# Reading an Antibody Interface on Ribosomal Protein eL13

The target was the large ribosomal subunit protein eL13 from *Candidatus* Bathyarchaeota archaeon, possibly a single domain of it. The binder was an antibody Fv, with a heavy chain (HC) and a light chain (LC). Residues are numbered sequentially along each chain shown.

Target sequence: MSIKAVVYRGRRKRFGKGFSVGELKAAGLSVREALALKIPVDVRRRTSHEENIRVLREYIAIVSRKEGLKEPAPSIGSGGSD

Starting binder: VH: EVQLVESGGGLVKPGGSLKLSCTASGFTSSFLFMSWVRQTPEKRLEWVAFIVTVNGNKYYPDTVKGRFTISRDNAENTLYLQMSSLKSEDTAIYYCARRGKNYLDYWGLGTTLTVSS VL: DIQMTQSPSSLSASLGGRVTITCKASQDILGELAWYQHKPGKGPRLLIHYADTLQPGIPSRFSGSGSGRDYSFSISNLEPEDVATYYCLQAFSEYSFGAGTKLELK

Folding the sequences together gives this model.
């Protein structure tokens, strides 16, 4: 499974080469970790888009559940994706 | 609370083999990566193995590639390091380490391997 | 391989004082740097991740900064429990540690 980062050309979205280091940091991943998970990384891009951070966080949650990793139950009312 | 406990260290002759174990207890947090890191007699820290839990991919530096194998059991309670063709340069304290939230943020107390004639 | 040059190799400082340790990477590591504390008989303890972000539960007298190839770590208001060896780690490409800095109190 591959996930893709979006970038902007003016007001239009496109898929870019990969997630920026700032986006990885916001999602709690190092570059080494991202590459080990086969997440594409663009070390030259300096932008940070909230959409990309959300995609990374969702992907991490999915791969963690797929491996059966145990997590503490969330206490209440998870935030929406809106 | 999370506890990591290494075992299986000892004295081995050059060319020999040894298997280290690391047992985890108290995990309530997920982790995506597990690693072995060693401290040499010169007090240098060196990464020697890395495993990705979700896909089982394994990574090694050139200094140990082909001689060391990282693995884990299906229950994820125990991490292993199988070492073969041991050299005097492999003498070190071996730590297991795991990525919980950031980098390698959980570490054991270490187990000592001595490789000597 | 990314080499990490850590300075100084040892430090001696007074209680309540301030010390600074540096690490220089052989190439740009884009802030992918951590600082660890290591005491005999224990495993390393992560203090700072992503160059400047304090781990939960670590006192704010520990701090980090830097970018590119050049990184710094500081301890203010030194306390007796700060006697330890400190290491930097880059996590950009594989893992590489600095050679360590042994901190002692006068």
């Amino acid at each position: 499974m591959s996930i893709k980062a979006v970038v902007y050309r003016g007001r239009r979205k496109r898929f870019g080469k990969g997630f920026s280091v700032g986006e990885l940091k916001a999602a709690g991943l190092s570059v080494r970790e991202a590459l080990a998970l086969k997440i594409p990384v663009d070390v030259r891009r300096r932008t940070s888009h909230e959409e990309n951070i959300r995609v990374l966080r969702e992907y991490i949650a999915i791969v963690s559940r797929k491996e059966g990793l145990k997590e503490p139950a969330p206490s209440i009312g998870s935030g929406g994706s809106d | 609370e999370v506890q990591l406990v290494e075992s299986g260290g000892g004295l081995v002759k050059p060319g020999g083999s040894l298997k280290l174990s690391c047992t985890a207890s108290g995990f309530t947090s997920s982790f995506l990566f597990m690693s072995w890191v060693r401290q040499t007699p010169e007090k240098r820290l060196e990464w020697v193995a890395f495993i990705v839990t979700v896909n089982g991919n394994k990574y090694y530096p050139d200094t140990v590639k082909g001689r060391f194998t990282i693995s884990r059991d299906n229950a994820e309670n125990t991490l292993y390091l199988q070492m073969s063709s041991l050299k005097s340069e492999d003498t070190a304290i071996y730590y297991c380490a795991r990525r919980g939230k950031n980098y390698l943020d959980y570490w054991g107390l270490g187990t000592t391997l001595t490789v000597s004639s | 391989d990314i080499q990490m040059t850590q300075s100084p190799s040892s430090l001696s400082a007074s209680l309540g004082g301030r010390v600074t340790i540096t690490c220089k990477a052989s190439q740009d590591i884009l802030g992918e740097l951590a600082w660890y504390q290591h005491k005999p008989g224990k495993g390393p303890r992560l203090l700072i991740h992503y160059a400047d972000t304090l781990q939960p539960g670590i006192p704010s007298r520990f701090s980090g900064s830097g970018s590119g190839r050049d990184y710094s770590f500081s301890i203010s208001n030194l306390e007796p429990e700060d006697v330890a060896t400190y290491y930097c780690l880059q996590a950009f490409s594989e893992y590489s540690f600095g050679a360590g800095t042994k901190l002692e109190l006068k």

Every structure and every binding result here was computed; none was measured.

The site combined helical and loop surfaces of the target. Its helices offered greasy residues (Val21, Val31, Leu35, Ala36, Leu37, Val63) beside charged ones (Lys25, Arg32, Glu33, Glu67). Nearby loops added Gly28, Leu29, Ser30, Val43 and Leu69. In the starting model, HC Phe33 and Phe50 lay against the helix around Arg32 to Leu37, HC Arg99 paired with Glu33, and LC Tyr50 covered Lys25 and Leu29.

## HC Val54Phe with LC Tyr50Gly

These changes fell in CDR-H2 and CDR-L2. The design was a poorer predicted binder than the parent, which was kept. HC Val54 had touched target Val63 and Glu67; Phe54 touched Leu37 and Val63 instead. LC Tyr50 had lain on Lys25 and Leu29 and hydrogen-bonded to the backbone of Leu29 and Ser30. Glycine, having no side chain, could supply none of this, a likely part of the loss, though the pair was not separated.

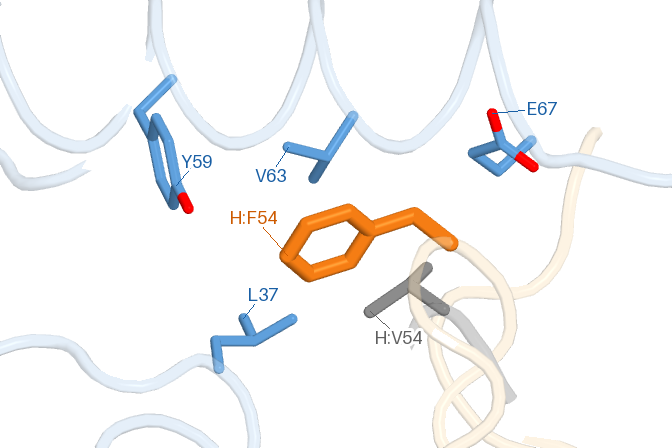
HC Val54Phe near target Leu37, Tyr59, Val63 and Glu67, with the old side chain in gray, the new one in orange and the target in blue. In every panel, a dashed line is a polar contact in that particular model; the description keeps to bonds found in a majority of the models.

## HC Phe33Leu

This single change in CDR-H1 was predicted to be harmful, and the parent stayed. Phe33 had rested against target Glu33 and Leu37. Leu33 kept only a marginal contact with Glu33. Leucine is smaller and lacks an aromatic ring, so it probably filled the space less well.

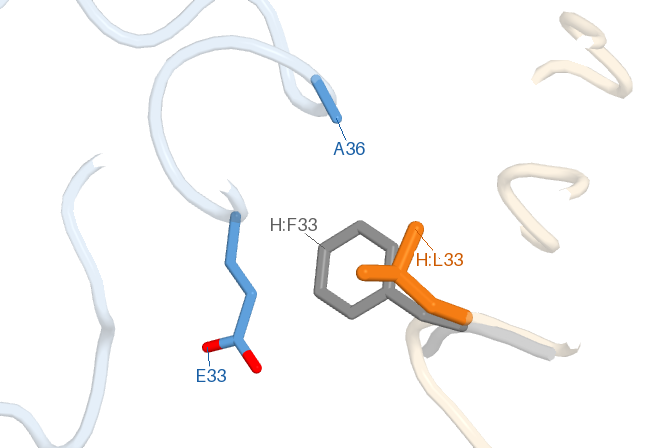
HC Phe33Leu near target Glu33 and Ala36, with the old binder laid onto the new pose.

## HC Tyr59Val with LC Ala91Tyr

Predicted affinity fell far below the parent's, so neither change was retained. HC Tyr59, in CDR-H2, had sat at the margin of Arg32 and Ala36. LC Ala91, in CDR-L3, had formed a backbone-to-backbone hydrogen bond with Arg32. The model gave no reliable placement for the variant, so its contacts cannot explain the result. Tyrosine's bulk at position 91 may have been hard to fit, but the two changes came together.

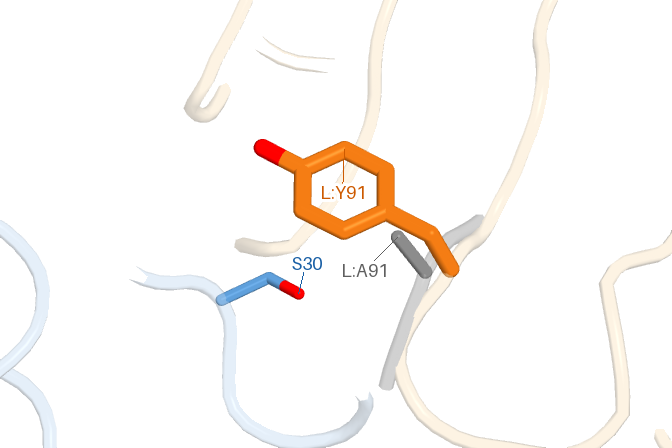
LC Ala91Tyr near target Ser30, with the variant laid onto the earlier design's pose.

## HC Arg99Lys

This CDR-H3 design outperformed the parent in silico, and Lys99 was carried forward. Both side chains made a salt bridge with target Glu33 and hydrogen-bonded to the backbone of Gly28. Lysine therefore preserved the positive charge that suits Glu33. HC Asn55 also gained a hydrogen bond to the backbone of Ala36, but the contacts do not clearly account for the improvement.

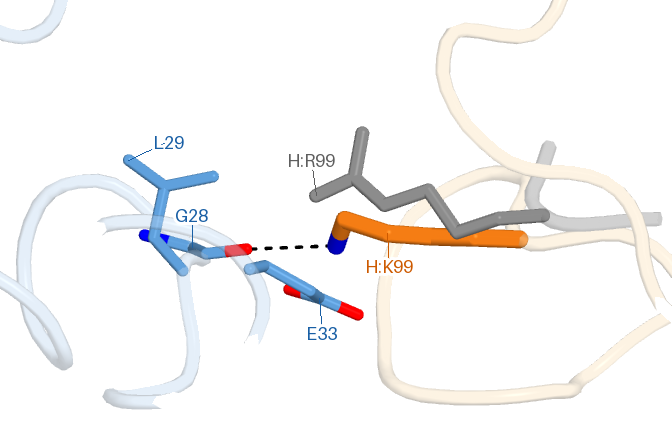
HC Arg99Lys near target Gly28, Leu29 and Glu33.

## HC Val54Ala with HC Asn57Pro

With both changes in CDR-H2, the design was a better predicted binder, and it became the new parent. Val54 had touched target Val63; at Ala54, the antibody backbone hydrogen-bonded to Glu67. Residue 57 stayed at the edge, near Ala36 and Lys38. The pose shifted, bringing HC Ser30 and Leu32 onto Leu69 and Phe33 onto Leu29, while the Asn55 hydrogen bond disappeared. The smaller alanine may have allowed a closer approach, but the pair cannot be divided.

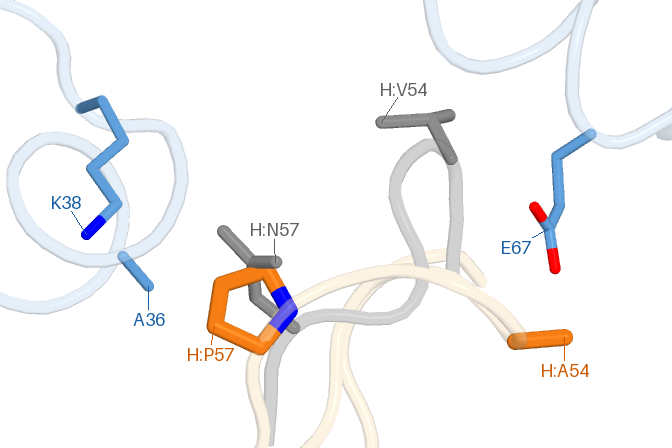
HC Val54Ala and Asn57Pro near target Ala36, Lys38 and Glu67, with the old binder laid onto the new pose.

## HC Ser30Glu with LC Tyr50Val

Here predicted affinity fell, and the parent was retained. HC Ser30, in CDR-H1, had touched target Leu69 and hydrogen-bonded to the backbone of Lys70; Glu30 met Pro72 instead. LC Val50 still covered Lys25 but lost Tyr50's hydrogen bond to the backbone of Leu29. Valine has no hydroxyl to replace that bond, which may have contributed, though the design tested both positions at once.

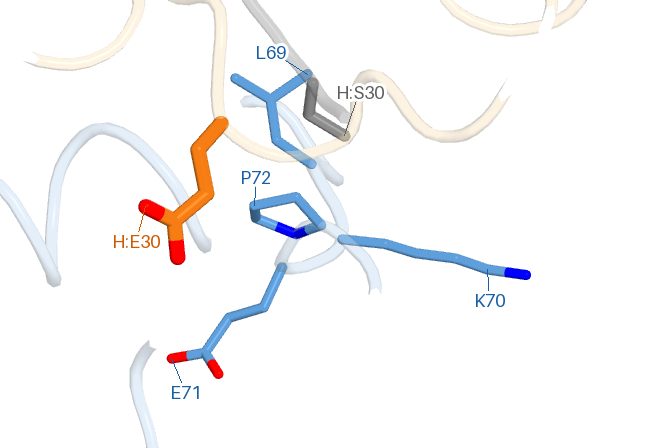
HC Ser30Glu near target Leu69, Lys70, Glu71 and Pro72.

## HC Phe33Tyr with HC Thr53Val

This design was a far poorer predicted binder, and the parent stayed. Phe33 had touched target Leu29, Glu33 and Leu37, while Thr53, in CDR-H2, had met Glu67. No dependable pose emerged for the variant, so new contacts could not be assigned. Tyrosine would bring a polar hydroxyl to a partly greasy pocket, a possible cost, but the pairing leaves the blame open.

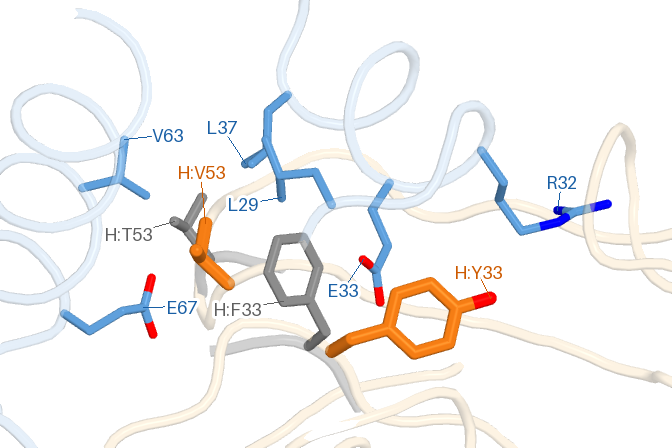
HC Phe33Tyr and Thr53Val near target Leu29, Arg32, Glu33, Leu37, Val63 and Glu67.

## HC Lys101Pro with LC Glu94Ser

The design underperformed the parent in silico and was set aside. HC Lys101, in CDR-H3, had reached target Ser75; Pro101 came only marginally near Gly28. LC residue 94, in CDR-L3, remained at the edge of Arg32 in both versions. LC Ala91 lost its backbone pairing with Arg32 and bonded to Ser30 instead. Proline's shorter side chain probably could not replace lysine's reach, although the changes were not tested separately here.

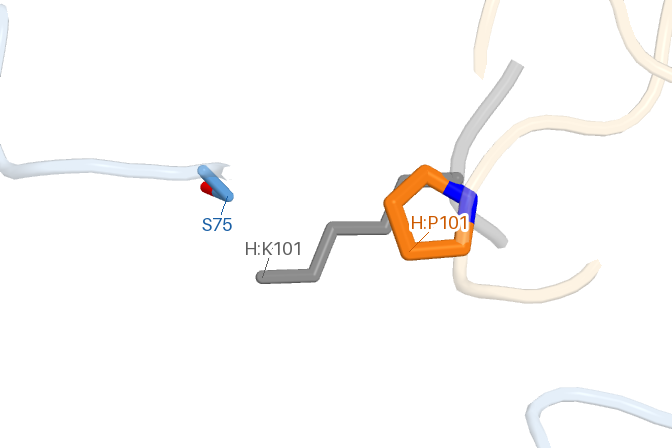
HC Lys101Pro near target Ser75.

## HC Phe50Tyr

One added hydroxyl in CDR-H2 was predicted to be very harmful, so Phe50 was kept. The phenylalanine had covered both Arg32 and Ala36 of the target; Tyr50 touched only Arg32. Contacts from HC Ser30 and Asn74 to Leu69, and a salt bridge from HC Arg72 to Glu67, also vanished. The likeliest reason is that the polar hydroxyl fitted poorly beside greasy Ala36.

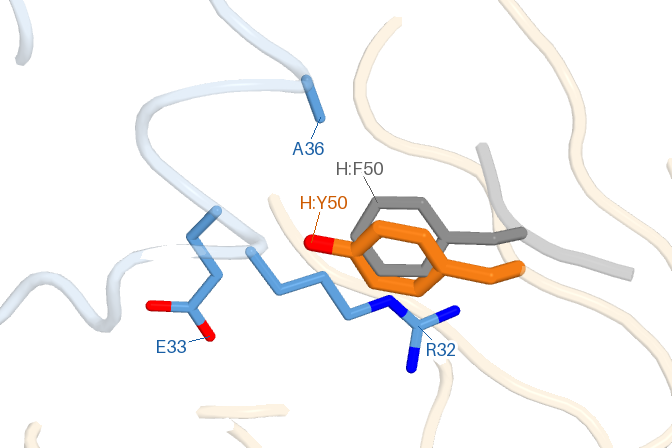
HC Phe50Tyr near target Arg32, Glu33 and Ala36.

## HC Tyr103Phe with LC Glu32Asn

Predicted affinity rose with this pair, and both changes passed into the new parent. HC residue 103, in CDR-H3, lay on target Ser30 with either side chain. LC Glu32, in CDR-L1, had touched Ser30 and Val31; Asn32 kept Val31, including the hydrogen bond to its backbone. LC Leu30 gained contact with Val21, and LC Tyr50 with Leu29. Removing a negative charge at LC 32 may have helped, but neither change can claim the gain alone.

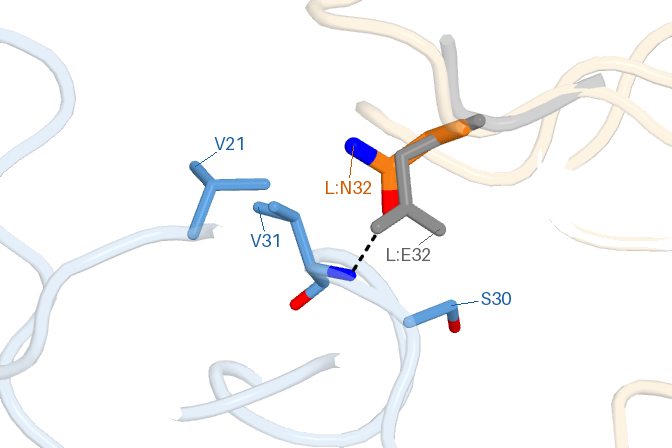
LC Glu32Asn near target Val21, Ser30 and Val31.

## LC Tyr50Lys

On its own, this CDR-L2 change made a far poorer predicted binder, and the parent remained. Tyr50 had covered target Lys25, Leu29 and Ser30 and hydrogen-bonded to the backbone of the latter two. Lys50 bonded to the backbone of Ala26 instead, and the pose shifted, costing HC Phe50 its contact with Ala36. A second positive charge near Lys25 was probably unfavorable.

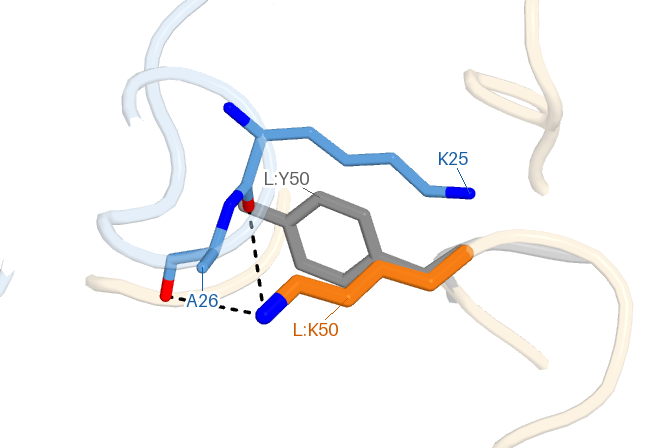
LC Tyr50Lys near target Lys25 and Ala26, with the old binder laid onto the new pose.

## HC Phe103Tyr with LC Leu30Tyr

The design was predicted to be harmless, about level with the parent, which was kept. Tyr103 touched target Ser30 just as Phe103 had. LC Tyr30 kept Val43 but lost Val21. Tyrosine is still large and aromatic, which may be why it could cover part of this greasy patch.

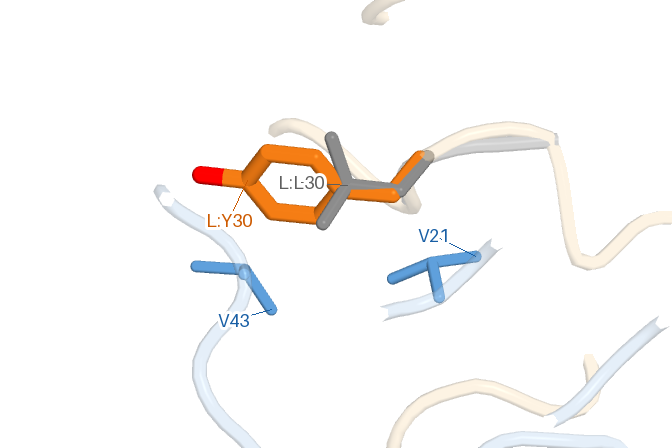
LC Leu30Tyr near target Val21 and Val43.

## HC Ser30Gly with LC Ala91Asn

This combination was a far poorer predicted binder, and the parent was retained. HC Gly30 made only a marginal contact with target Leu69, which Ser30 had touched more fully. LC Asn91 lost the backbone pairing with Arg32, and LC Asn32 lost its contacts with Val31. The larger, polar asparagine may have disturbed the tight backbone approach, though this design alone could not show which change mattered.

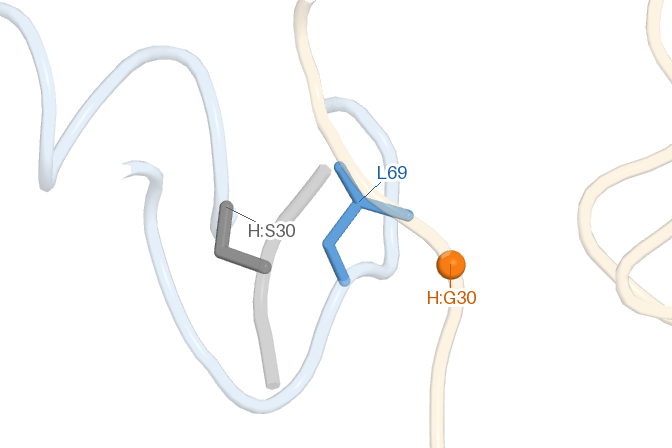
HC Ser30Gly near target Leu69, with the old binder laid onto the new pose.

## HC Ser30Gly with LC Glu94Ser

In silico, this design matched the parent, which was not replaced. Gly30 again barely met target Leu69. LC Glu94 had formed a salt bridge with Arg32 that Ser94, being uncharged, could not make. LC Phe92 gained a backbone-to-backbone hydrogen bond with Arg32, which may have offset that loss.

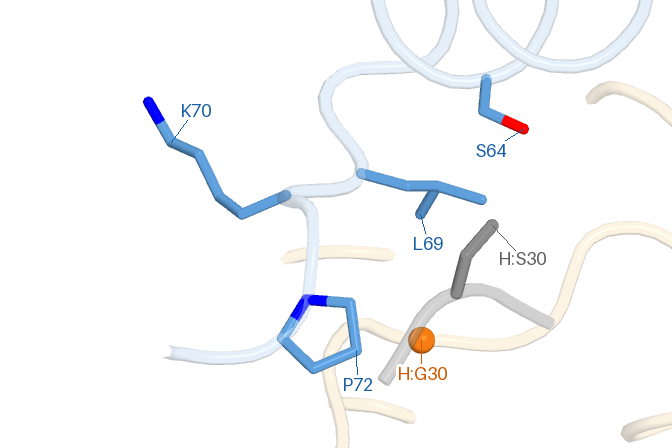
HC Ser30Gly near target Ser64, Leu69, Lys70 and Pro72.

## HC Thr53Ile with LC Glu94Arg

Predicted affinity was essentially unchanged, and the parent stayed. HC Ile53 still touched target Glu67. LC Arg94 lost the salt bridge with Arg32, as expected when two positive charges meet. HC Arg72 also lost its salt bridge with Glu67, while HC Val52 gained Leu37. The contacts do not show why the balance came out even.

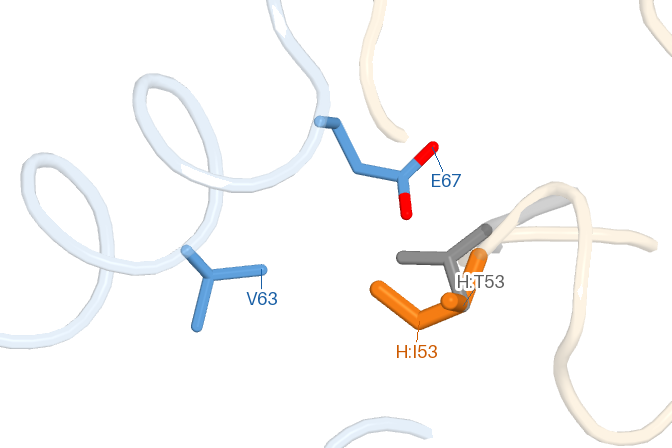
HC Thr53Ile near target Val63 and Glu67.

## HC Ser30Pro with HC Leu32Ile

These CDR-H1 changes were together predicted to be harmless, giving no reason to replace the parent. Pro30 moved from target Leu69 to Glu67 and Gly68. Ile32 kept Val63 but exchanged Leu69 for Ser64. The pose shifted, and HC Phe33 lost Leu29. Isoleucine is as greasy as leucine and similar in size, which probably helped it keep Val63.

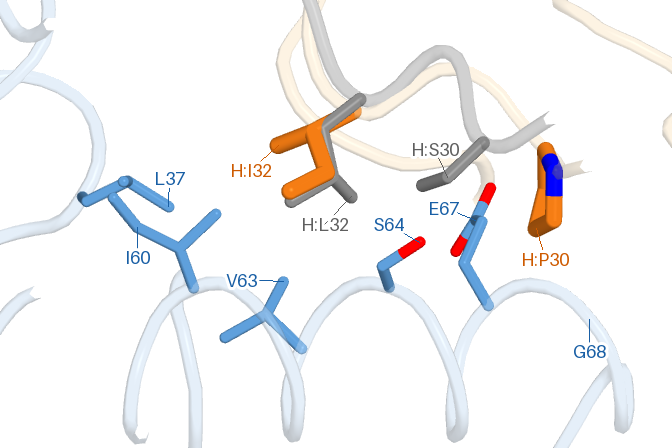
HC Ser30Pro and Leu32Ile near target Leu37, Ile60, Val63, Ser64, Glu67 and Gly68, with the old binder laid onto the new pose.

## LC Leu30Tyr with LC Asn32Glu

The design was on a par with the parent in the predictions, and the parent was kept. LC Tyr30 covered target Val21 and Val43, as Leu30 had. Glu32 touched Ser30 and Val31 and kept the hydrogen bond to the Val31 backbone. Both substitutes preserved the local contacts, which probably explains the small effect.

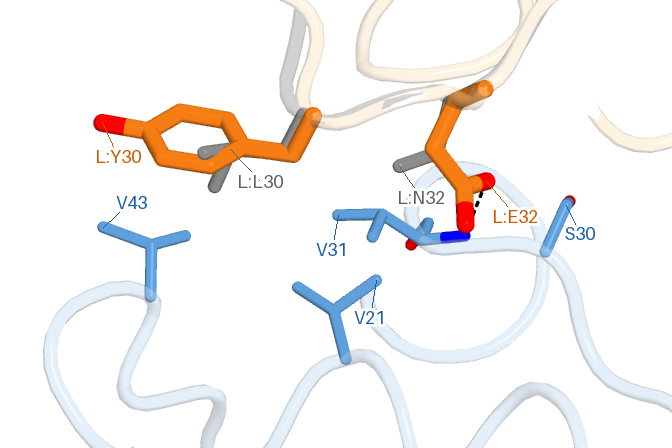
LC Leu30Tyr and Asn32Glu near target Val21, Ser30, Val31 and Val43.

## HC Ser30Gly

Alone, this change left predicted affinity about the same, and Ser30 was kept. Its contact with target Leu69 became marginal. The serine side chain is small, so little was probably lost with it. The result also suggests that LC Ala91Asn caused most of the large loss when those two changes were combined.

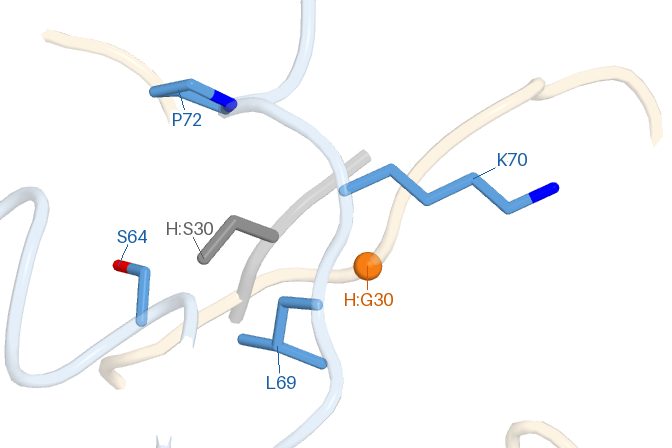
HC Ser30Gly near target Ser64, Leu69, Lys70 and Pro72.

## The final design

The best design carried HC Val54Ala, Asn57Pro, Arg99Lys and Tyr103Phe, with LC Glu32Asn. It was a far better predicted binder than the starting antibody, and its modelled interface was confident.

Final binder: VH: EVQLVESGGGLVKPGGSLKLSCTASGFTSSFLFMSWVRQTPEKRLEWVAFIVTANGPKYYPDTVKGRFTISRDNAENTLYLQMSSLKSEDTAIYYCARKGKNFLDYWGLGTTLTVSS VL: DIQMTQSPSSLSASLGGRVTITCKASQDILGNLAWYQHKPGKGPRLLIHYADTLQPGIPSRFSGSGSGRDYSFSISNLEPEDVATYYCLQAFSEYSFGAGTKLELK

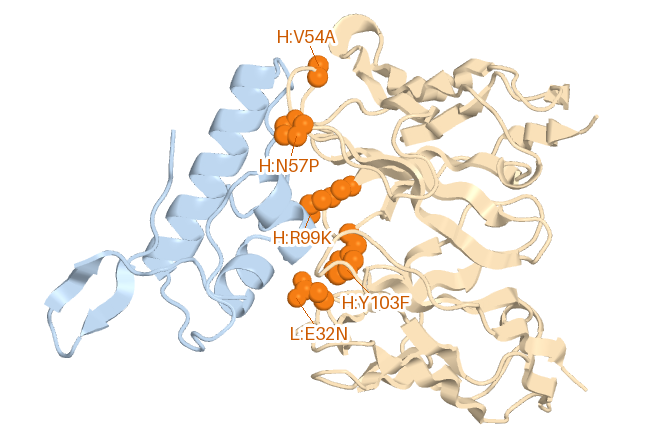
The whole final complex, with the target in pale blue, the binder in pale orange and the side chains that differ from the start shown as orange spheres.

## What this target wants from a binder

The predictions favor phenylalanine at HC 33 and HC 50, against the helix from Arg32 to Leu37. Leucine at 33 and tyrosine at 50 each did harm alone; tyrosine at 33 failed only in a pair, so its own effect is less certain.

They also favor tyrosine at LC 50, which combines an aromatic surface over Lys25 and Leu29 with hydrogen bonds to the loop backbone. Lysine there was very harmful alone, while glycine and valine appeared only in losing pairs. At LC 91, small alanine is favored beside Arg32: asparagine looks harmful, and tyrosine fared badly in a pair.

HC 99 should carry a positive charge for Glu33, with lysine preferred to arginine. Alanine at HC 54 is favored together with proline at HC 57, but their separate effects are unknown.

Other positions appear more forgiving. HC 30 accepted glycine, and proline in a pair, though glutamate there belonged to a losing pair. LC 30 accepted tyrosine, and HC 103 and LC 32 accepted reversals to their original residues, each alongside another change. The main things to avoid are lost aromatic cover, a polar hydroxyl at HC 50, added positive charge beside Lys25, and bulk at LC 91.